Engineer: What is the target?

Analyst: A LuxR C-terminal-related transcriptional regulator from an unclassified Oceanobacter. The binder is a 64-residue minibinder.

Engineer: And the site? These are the starting sequences.

Target: MDRQYSTDRRYILLFGRQNLQNAILLDYIQTHLGLHAQLVHKLAWPPAHFPADGQTLLMFDTDGVRPERLARILDEIYEADAVSLIGLFNVPEHHALEEFICWPRVSALFYRHTSQSLLFEGIKAVFNGELWLPRKLVNDHLERTRQRPRALEPPPVSLTGREAEILHLVETGATNQDIADALEVSTHTIKTHLYNLFKKIGVKNRVQAINWAKEHLSSITV

Starting binder: MSESADDWVRISREDFQLIPSVPKELRDNPSADEEFSRKVDELLAQGDIEALAAAVREWEEARR

The two are predicted to dock like this:
């Protein structure tokens, strides 16, 4: 058996409109960075061609894209357990799209006016296993989380449907494997969901999460 | 216009997810480590997220 695995293959799938600017960007990525790059002009998952091996960076042109539509696509990618890196570009400043820096697998966020030079630095950083995020946006995010006072009676948090399903299973005593099987995802995906969910509801471990759910979800019987 | 690499943060995903939990833990237990809490405040004020990530990782390692 004489197969070579290429773990050095790096791909970009650019989700965006079929327009001149994106065509020029793709050509420049291919020629300047030497990466395999394709335009995916339908904002839907999955794309017709998804590379079987290597690292794939999904770059989303957010120009004219509503946050809820982007969130749905990212949820589909996450639930499919696609091993992908995610970058957002053409993001307007002071916009709801900026909140996606906390989304699983989002590794980069580029503003509408980010230079091509910095865009390429960010792409390289992401393929090297790093995040590439605006400093002010990250700093503001961390300041908010540090200055938030401990609530004596925390308000009900807005859970996504997926988050509520996971927390319900945790409350019933399901293991991470049980949850992964029930939701048809990997245990790694469940661990990431639990990490983010625990931080969202302000608990540090599973026992605290169970207690939180009993205290705050007992009035939600559907 | 942002034209400098210094306007961008480069950190691992693990560090990005870890940093917010440490400030919350110290907030919940204010006497746990006042010196480290002060260092966190200083690094945030400077916008030195990379140094903050390193400091948080070291603080977590020391507590294991």
């Amino acid at each position: 058996m004489d197969r070579q695995y290429s773990t050095d293959r790096r791909y970009i799938l650019l989700f965006g409109r079929q327009n001149l600017q994106n065509a020029i960007l793709l050509d420049y990525i291919q020629t300047h960075l030497g990466l395999h790059a394709q335009l995916v002009h339908k904002l839907a998952w999955p794309p017709a061609h998804f590379p079987a091996d290597g690292q794939t960076l999904l770059m989303f042109d957010t120009d004219g894209v509503r946050p809820e539509r982007l969130a749905r696509i990212l949820d589909e990618i996450y639930e499919a357990d696609a091993v992908s890196l995610i970058g957002l570009f053409n993001v307007p400043e002071h916009h709801a799209l900026e909140e996606f820096i906390c989304w699983p697998r989002v590794s980069a966020l580029f503003y509408r006016h980010t230079s091509q030079s910095l865009l390429f630095e960010g792409i390289k950083a992401v393929f090297n296993g790093e995040l590439w995020l605006p400093r002010k946006l990250v700093n503001d995010h961390l300041e908010r989380t540090r200055q938030r006072p401990r609530a004596l009676e925390p308000p009900p948090v807005s859970l996504t449907g997926r988050e509520a399903e996971i927390l319900h299973l945790v409350e019933t005593g399901a293991t991470n494997q049980d949850i992964a099987d029930a939701l048809e995802v990997s245990t790694h995906t469940i661990k990431t969901h639990l990490y983010n969910l625990f931080k969202k509801i302000g608990v540090k471990n599973r026992v605290q999460a169970i207690n939180w759910a009993k205290e705050h979800l007992s009035s939600i019987t559907v | 216009m942002s034209e400098s690499a210094d306007d961008w943060v480069r950190i691992s995903r693990e560090d990005f997810q870890l940093i917010p939990s440490v400030p919350k833990e110290l907030r919940d237990n204010p006497s746990a480590d006042e010196e480290f809490s002060r260092k966190v405040d200083e690094l945030l004020a400077q916008g030195d997220i990379e140094a903050l990530a390193a400091a948080v990782r070291e603080w977590e390692e020391a507590r294991r």

Analyst: The binder's short strand pairs with the target backbone at L131, L133 and R135, while its helices lie against the target stretch from R135 to R146. Every structure and outcome here is computed, not measured.

Engineer: In the first trial, would the binder replacements A5Y and R13M tighten or loosen the predicted grip?

Analyst: Loosen it greatly. Binder A5 only grazes target L118 and E121, whereas R13 rests against target R105 and L131 and hydrogen-bonds to the V106 backbone. Methionine cannot donate that bond, and tyrosine adds bulk. The variant has no reliable pose, and either change could be responsible.

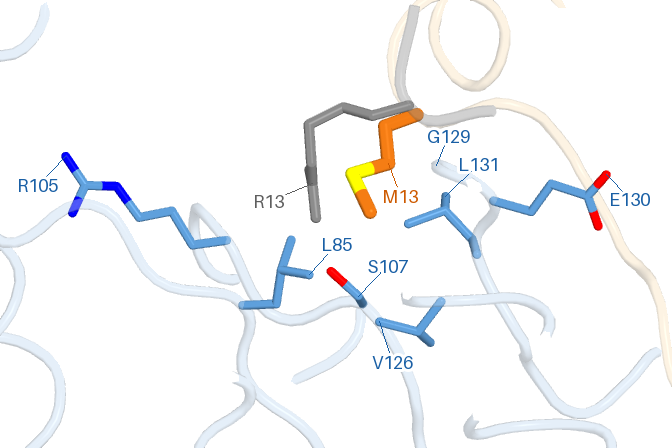
R13M near target R105, S107 and L131, with the old side chain gray, the new one orange and target residues blue. Dashes in these pictures mark polar contacts in a single prediction; the text counts only contacts that most of the models share.

Engineer: Would you keep a V40H and E50Y variant or drop it?

Analyst: Drop it; predicted binding suffers badly, with no dependable pose. In the incumbent, our best design so far, V40 touches target R146 and E50 forms a salt bridge with target R135. Tyrosine gives up that charge pairing and histidine is larger and more polar than valine, so both are suspects.

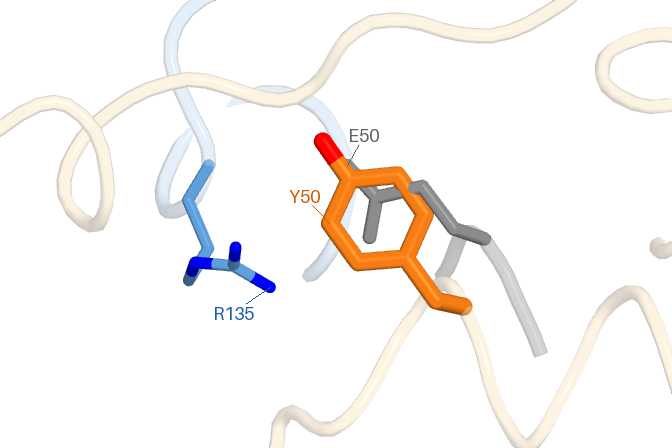
E50Y beside target R135.

Engineer: Good or bad for binding: D7G with R27G?

Analyst: Very bad, by prediction, and the binder finds no convincing placement. Binder D7 bonds to target R135 backbone to backbone, which glycine could still do, though with more flexibility. R27 hydrogen-bonds to the backbone of target T145 and R146 and leans on R148, reach that glycine lacks. The pairing hides which matters more.

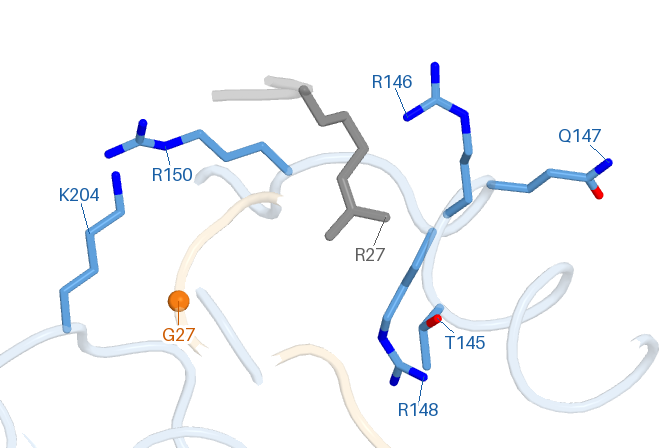
R27G overlaid on the incumbent's pose, near target T145, R146 and R148.

Engineer: Determine whether predicted binding rises after N29S.

Analyst: No, it falls sharply, and the pose becomes uncertain. Binder N29 sits in a loop with no lasting target contact, so contacts don't explain this. It may shape the loop, or the starting pose may simply be fragile.

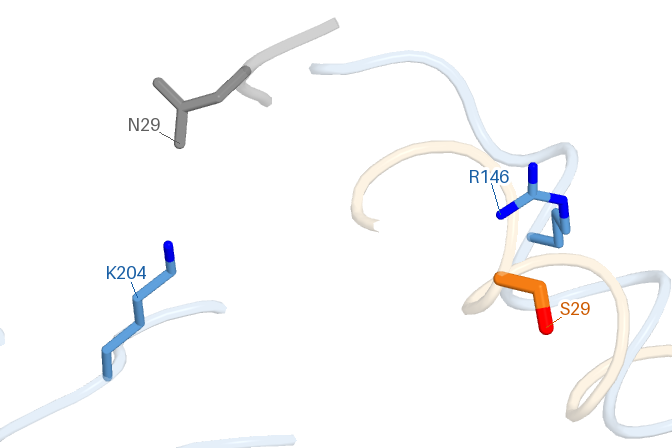
N29S overlaid on the incumbent's pose, with target R146 and K204.

Engineer: Does K24R reduce the binder's predicted affinity?

Analyst: No, it leaves it about as is. Lysine, in the binder's first helix, has no consistent partner, and arginine brings its positive charge near target R148. Binder R13 gains a bond to the target's R105 backbone, while R10 and F16 lose side-chain packing against target E130 and H141. The starting design remains the incumbent.

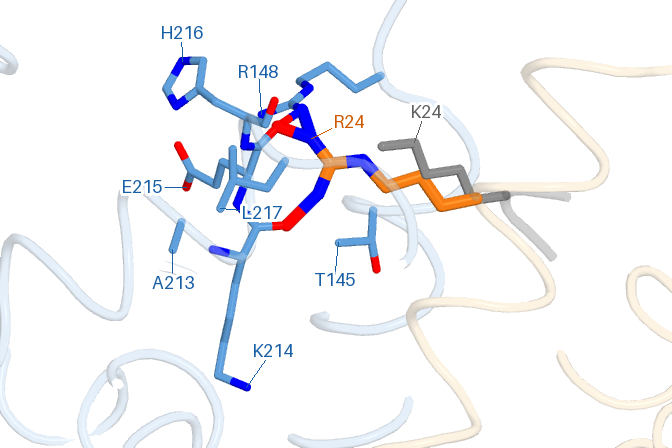
K24R near target T145, R148 and L217.

Engineer: Would R13V with D48T tighten or loosen the modelled grip?

Analyst: Loosen it greatly, leaving no trustworthy pose. Valine is too short and nonpolar to reproduce R13's bond to the target's V106 backbone, while binder D48, in a loop, only brushes target R135. Both R13 replacements fare poorly, which suggests the arginine matters, but neither comes alone.

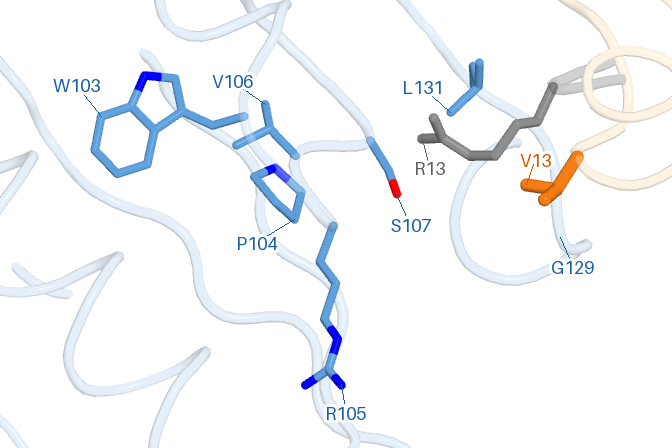
R13V near target R105, V106 and L131.

Engineer: Keep or drop a variant with S2A and A5R?

Analyst: Keep it; predicted binding improves, and it becomes the incumbent. Binder position 2 stays clear of the target. At position 5, where alanine hardly reaches, arginine lies along target L118, E121 and W132 and salt-bridges to E121, despite the like charge of target R135 nearby. Binder W8 also gains target Y111, while V9 loses V138. Arginine's long stem and charged tip plausibly suit this mixed greasy and acidic patch, though S2A's share is unknown.

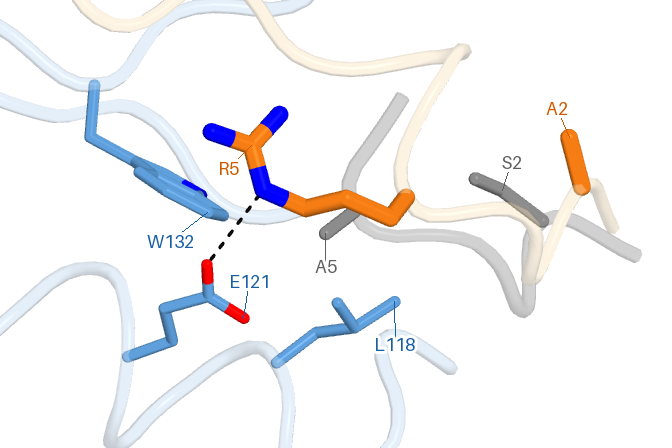
A5R and S2A, with target L118, E121 and W132.

Engineer: Good or bad for binding: K24R on this incumbent?

Analyst: Neither, in the prediction, so it isn't carried forward. Lysine skims target S219, and arginine forms a salt bridge with target E171. Whether it meets a like or an opposite charge, this replacement makes little difference.

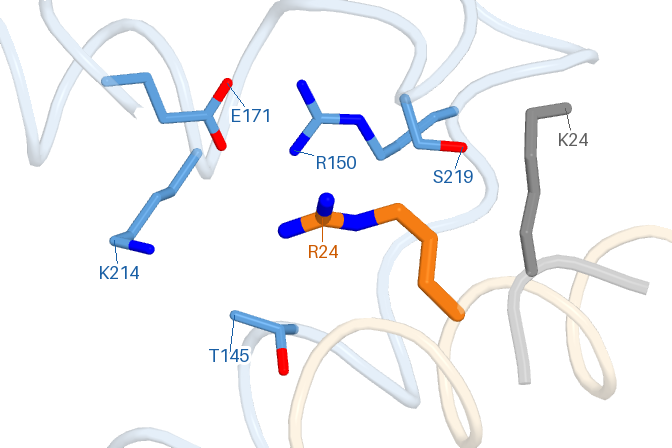
K24R near target E171 and S219.

Engineer: Determine whether predicted binding rises after R5L and D28Y.

Analyst: No, it falls steeply, without a credible pose. Leucine is greasy enough for target L118 and W132 but cannot pair with E121. Binder D28, in the first helix, has no stable target contact in this incumbent. Losing the salt bridge is a plausible cause, but the bulky tyrosine could also contribute.

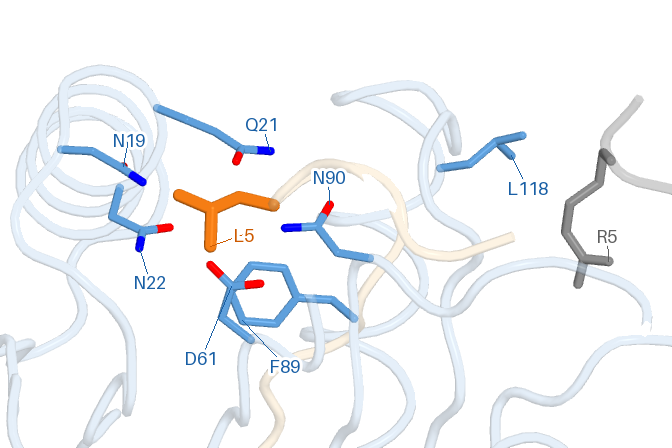
R5L overlaid on the incumbent's pose, with target N19, Q21, F89 and L118.

Engineer: Do R5K and S12D reduce predicted affinity?

Analyst: Yes, by a lot, and the placement is again unreliable. Lysine keeps the charge that pairs with target E121 but lacks arginine's broad, flat tip. S12D puts an acid in a binder loop that just reaches target L131, not far from the acidic E130. Since they come together, we can't conclude that lysine alone is unsuitable.

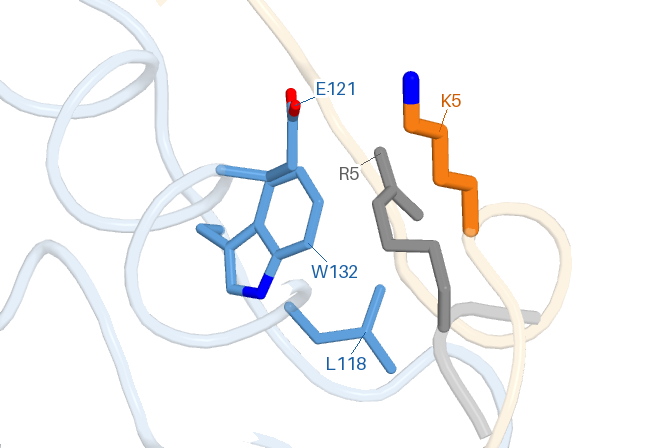
R5K beside target L118, E121 and W132.

Engineer: Would E3D tighten or loosen the predicted grip?

Analyst: Neither, likely, so the incumbent stays. Binder E3 hydrogen-bonds to the side chain and backbone of target S115, while the shorter aspartate merely grazes L118. Binder K24 and R27 gain bonds to the target backbone elsewhere. These may compensate, or bonds from this terminal loop may be worth little.

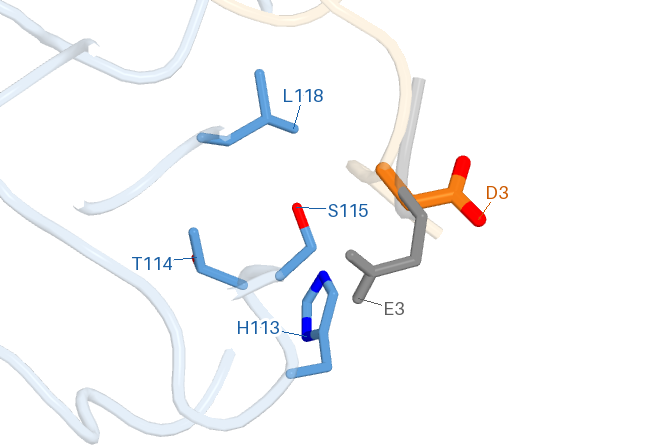
E3D near target T114, S115 and L118.

Engineer: Would you keep the P23T variant or drop it?

Analyst: Keep it; predicted binding improves greatly, making it the incumbent. Proline has no persistent target contact in the previous incumbent, and threonine only lightly touches target T145 and R146. Binder R27 gains contact with target R146 and L44 with E143, while W8 loses Y111. These shifts seem modest for such a gain. Position 23 lies in the first helix, so perhaps restoring the backbone NH that proline lacks lets the helix seat better.

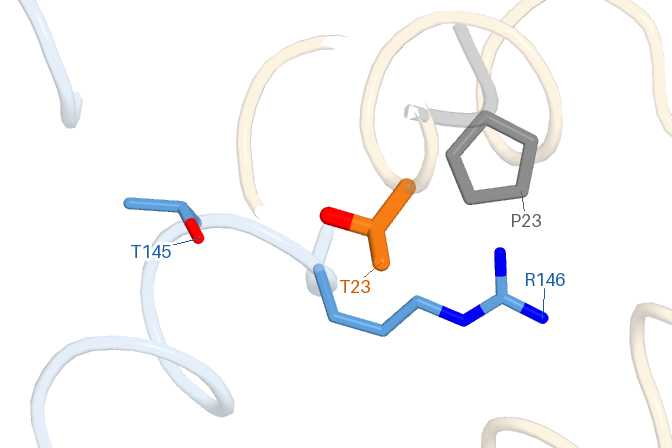
P23T beside target T145 and R146.

Engineer: Good or bad for binding: L44A?

Analyst: Bad, as modelled, so leucine stays. From the binder's second helix, L44 nestles against target L142, E143 and R146, and its backbone bonds to N139. Alanine retains only the R146 contact, and binder S37 loses its backbone bond to R146. Leucine's bulk probably fills the space between the helices and holds its neighbors in place.

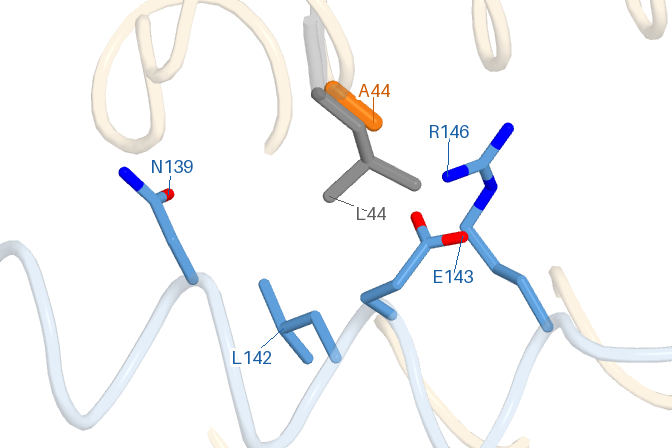
L44A near target N139, L142, E143 and R146.

Engineer: Determine whether predicted binding rises after I19M.

Analyst: Yes, it rises, and this becomes the incumbent. Both side chains, in the binder's first helix, rest on target L142. Binder T23 gains a hydrogen bond to target T145, while I49 loses touch with L142. Flexible, unbranched methionine may fit that leucine more comfortably and let the helix settle.

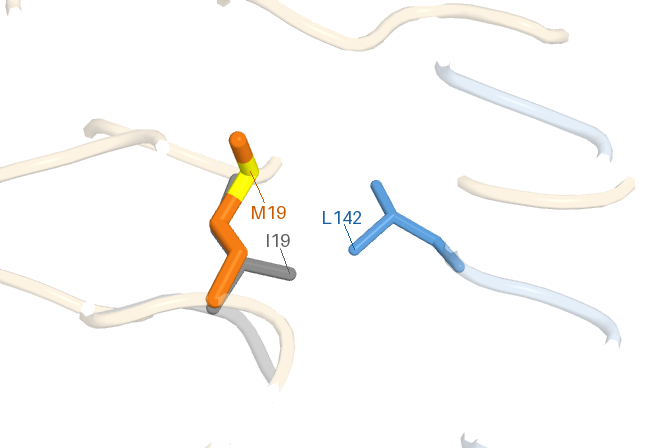
I19M beside target L142.

Engineer: Does D48P reduce predicted affinity?

Analyst: Yes, it reduces it, and the incumbent stands. Either residue makes only glancing contact with target R135. However, the backbone bonds from binder G47 to target R135 and from L44 to N139 disappear, and T23 trades its bond to T145 for simple contact. Proline's rigid ring probably distorts the loop between the binder's second and third helices.

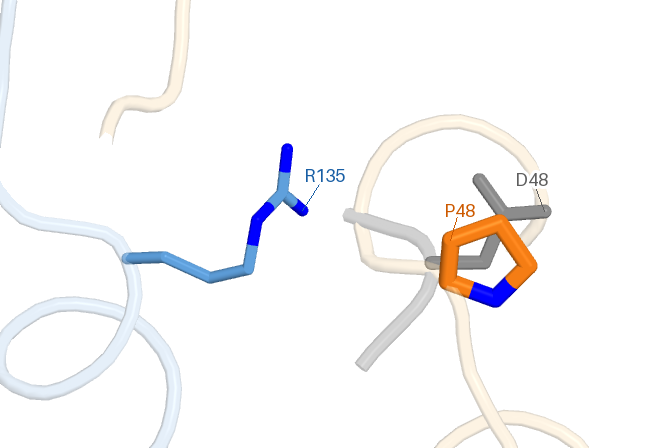
D48P beside target R135.

Engineer: Which design is best overall?

Analyst: The one carrying S2A, A5R, P23T and I19M. Its predicted binding is far better than the start's, and its modelled interface is confident.

Final binder: MAESRDDWVRISREDFQLMPSVTKELRDNPSADEEFSRKVDELLAQGDIEALAAAVREWEEARR

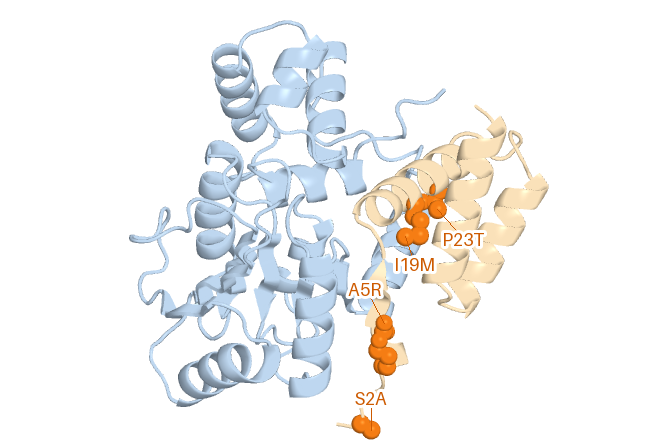
The whole final complex, with the target pale blue, the binder pale orange and side chains that differ from the start as orange spheres.

Engineer: What does this target want from a binder?

Analyst: The predictions favor a strand that pairs with the backbone of target L131, L133 and R135, with binder W8 and F16 as aromatic anchors on the surrounding nonpolar surface, although neither is varied here. Around target L142, they favor sizable nonpolar side chains, methionine at binder 19 and leucine at 44. Threonine at 23 is preferred to proline and can bond to target T145.

The favored design also matches charges: binder R5 with target E121, R10 with E130, D41 with R146 and E50 with R135. Binder R13 and R27 reach the target backbone. Evidence for R5, R13, R27 and E50 comes only from paired replacements, while positions 3 and 24 tolerate the conservative swaps tried. The predictions argue against shrinking L44, placing proline at 48, or assuming that a loop residue like N29 is free to change because it doesn't touch the target.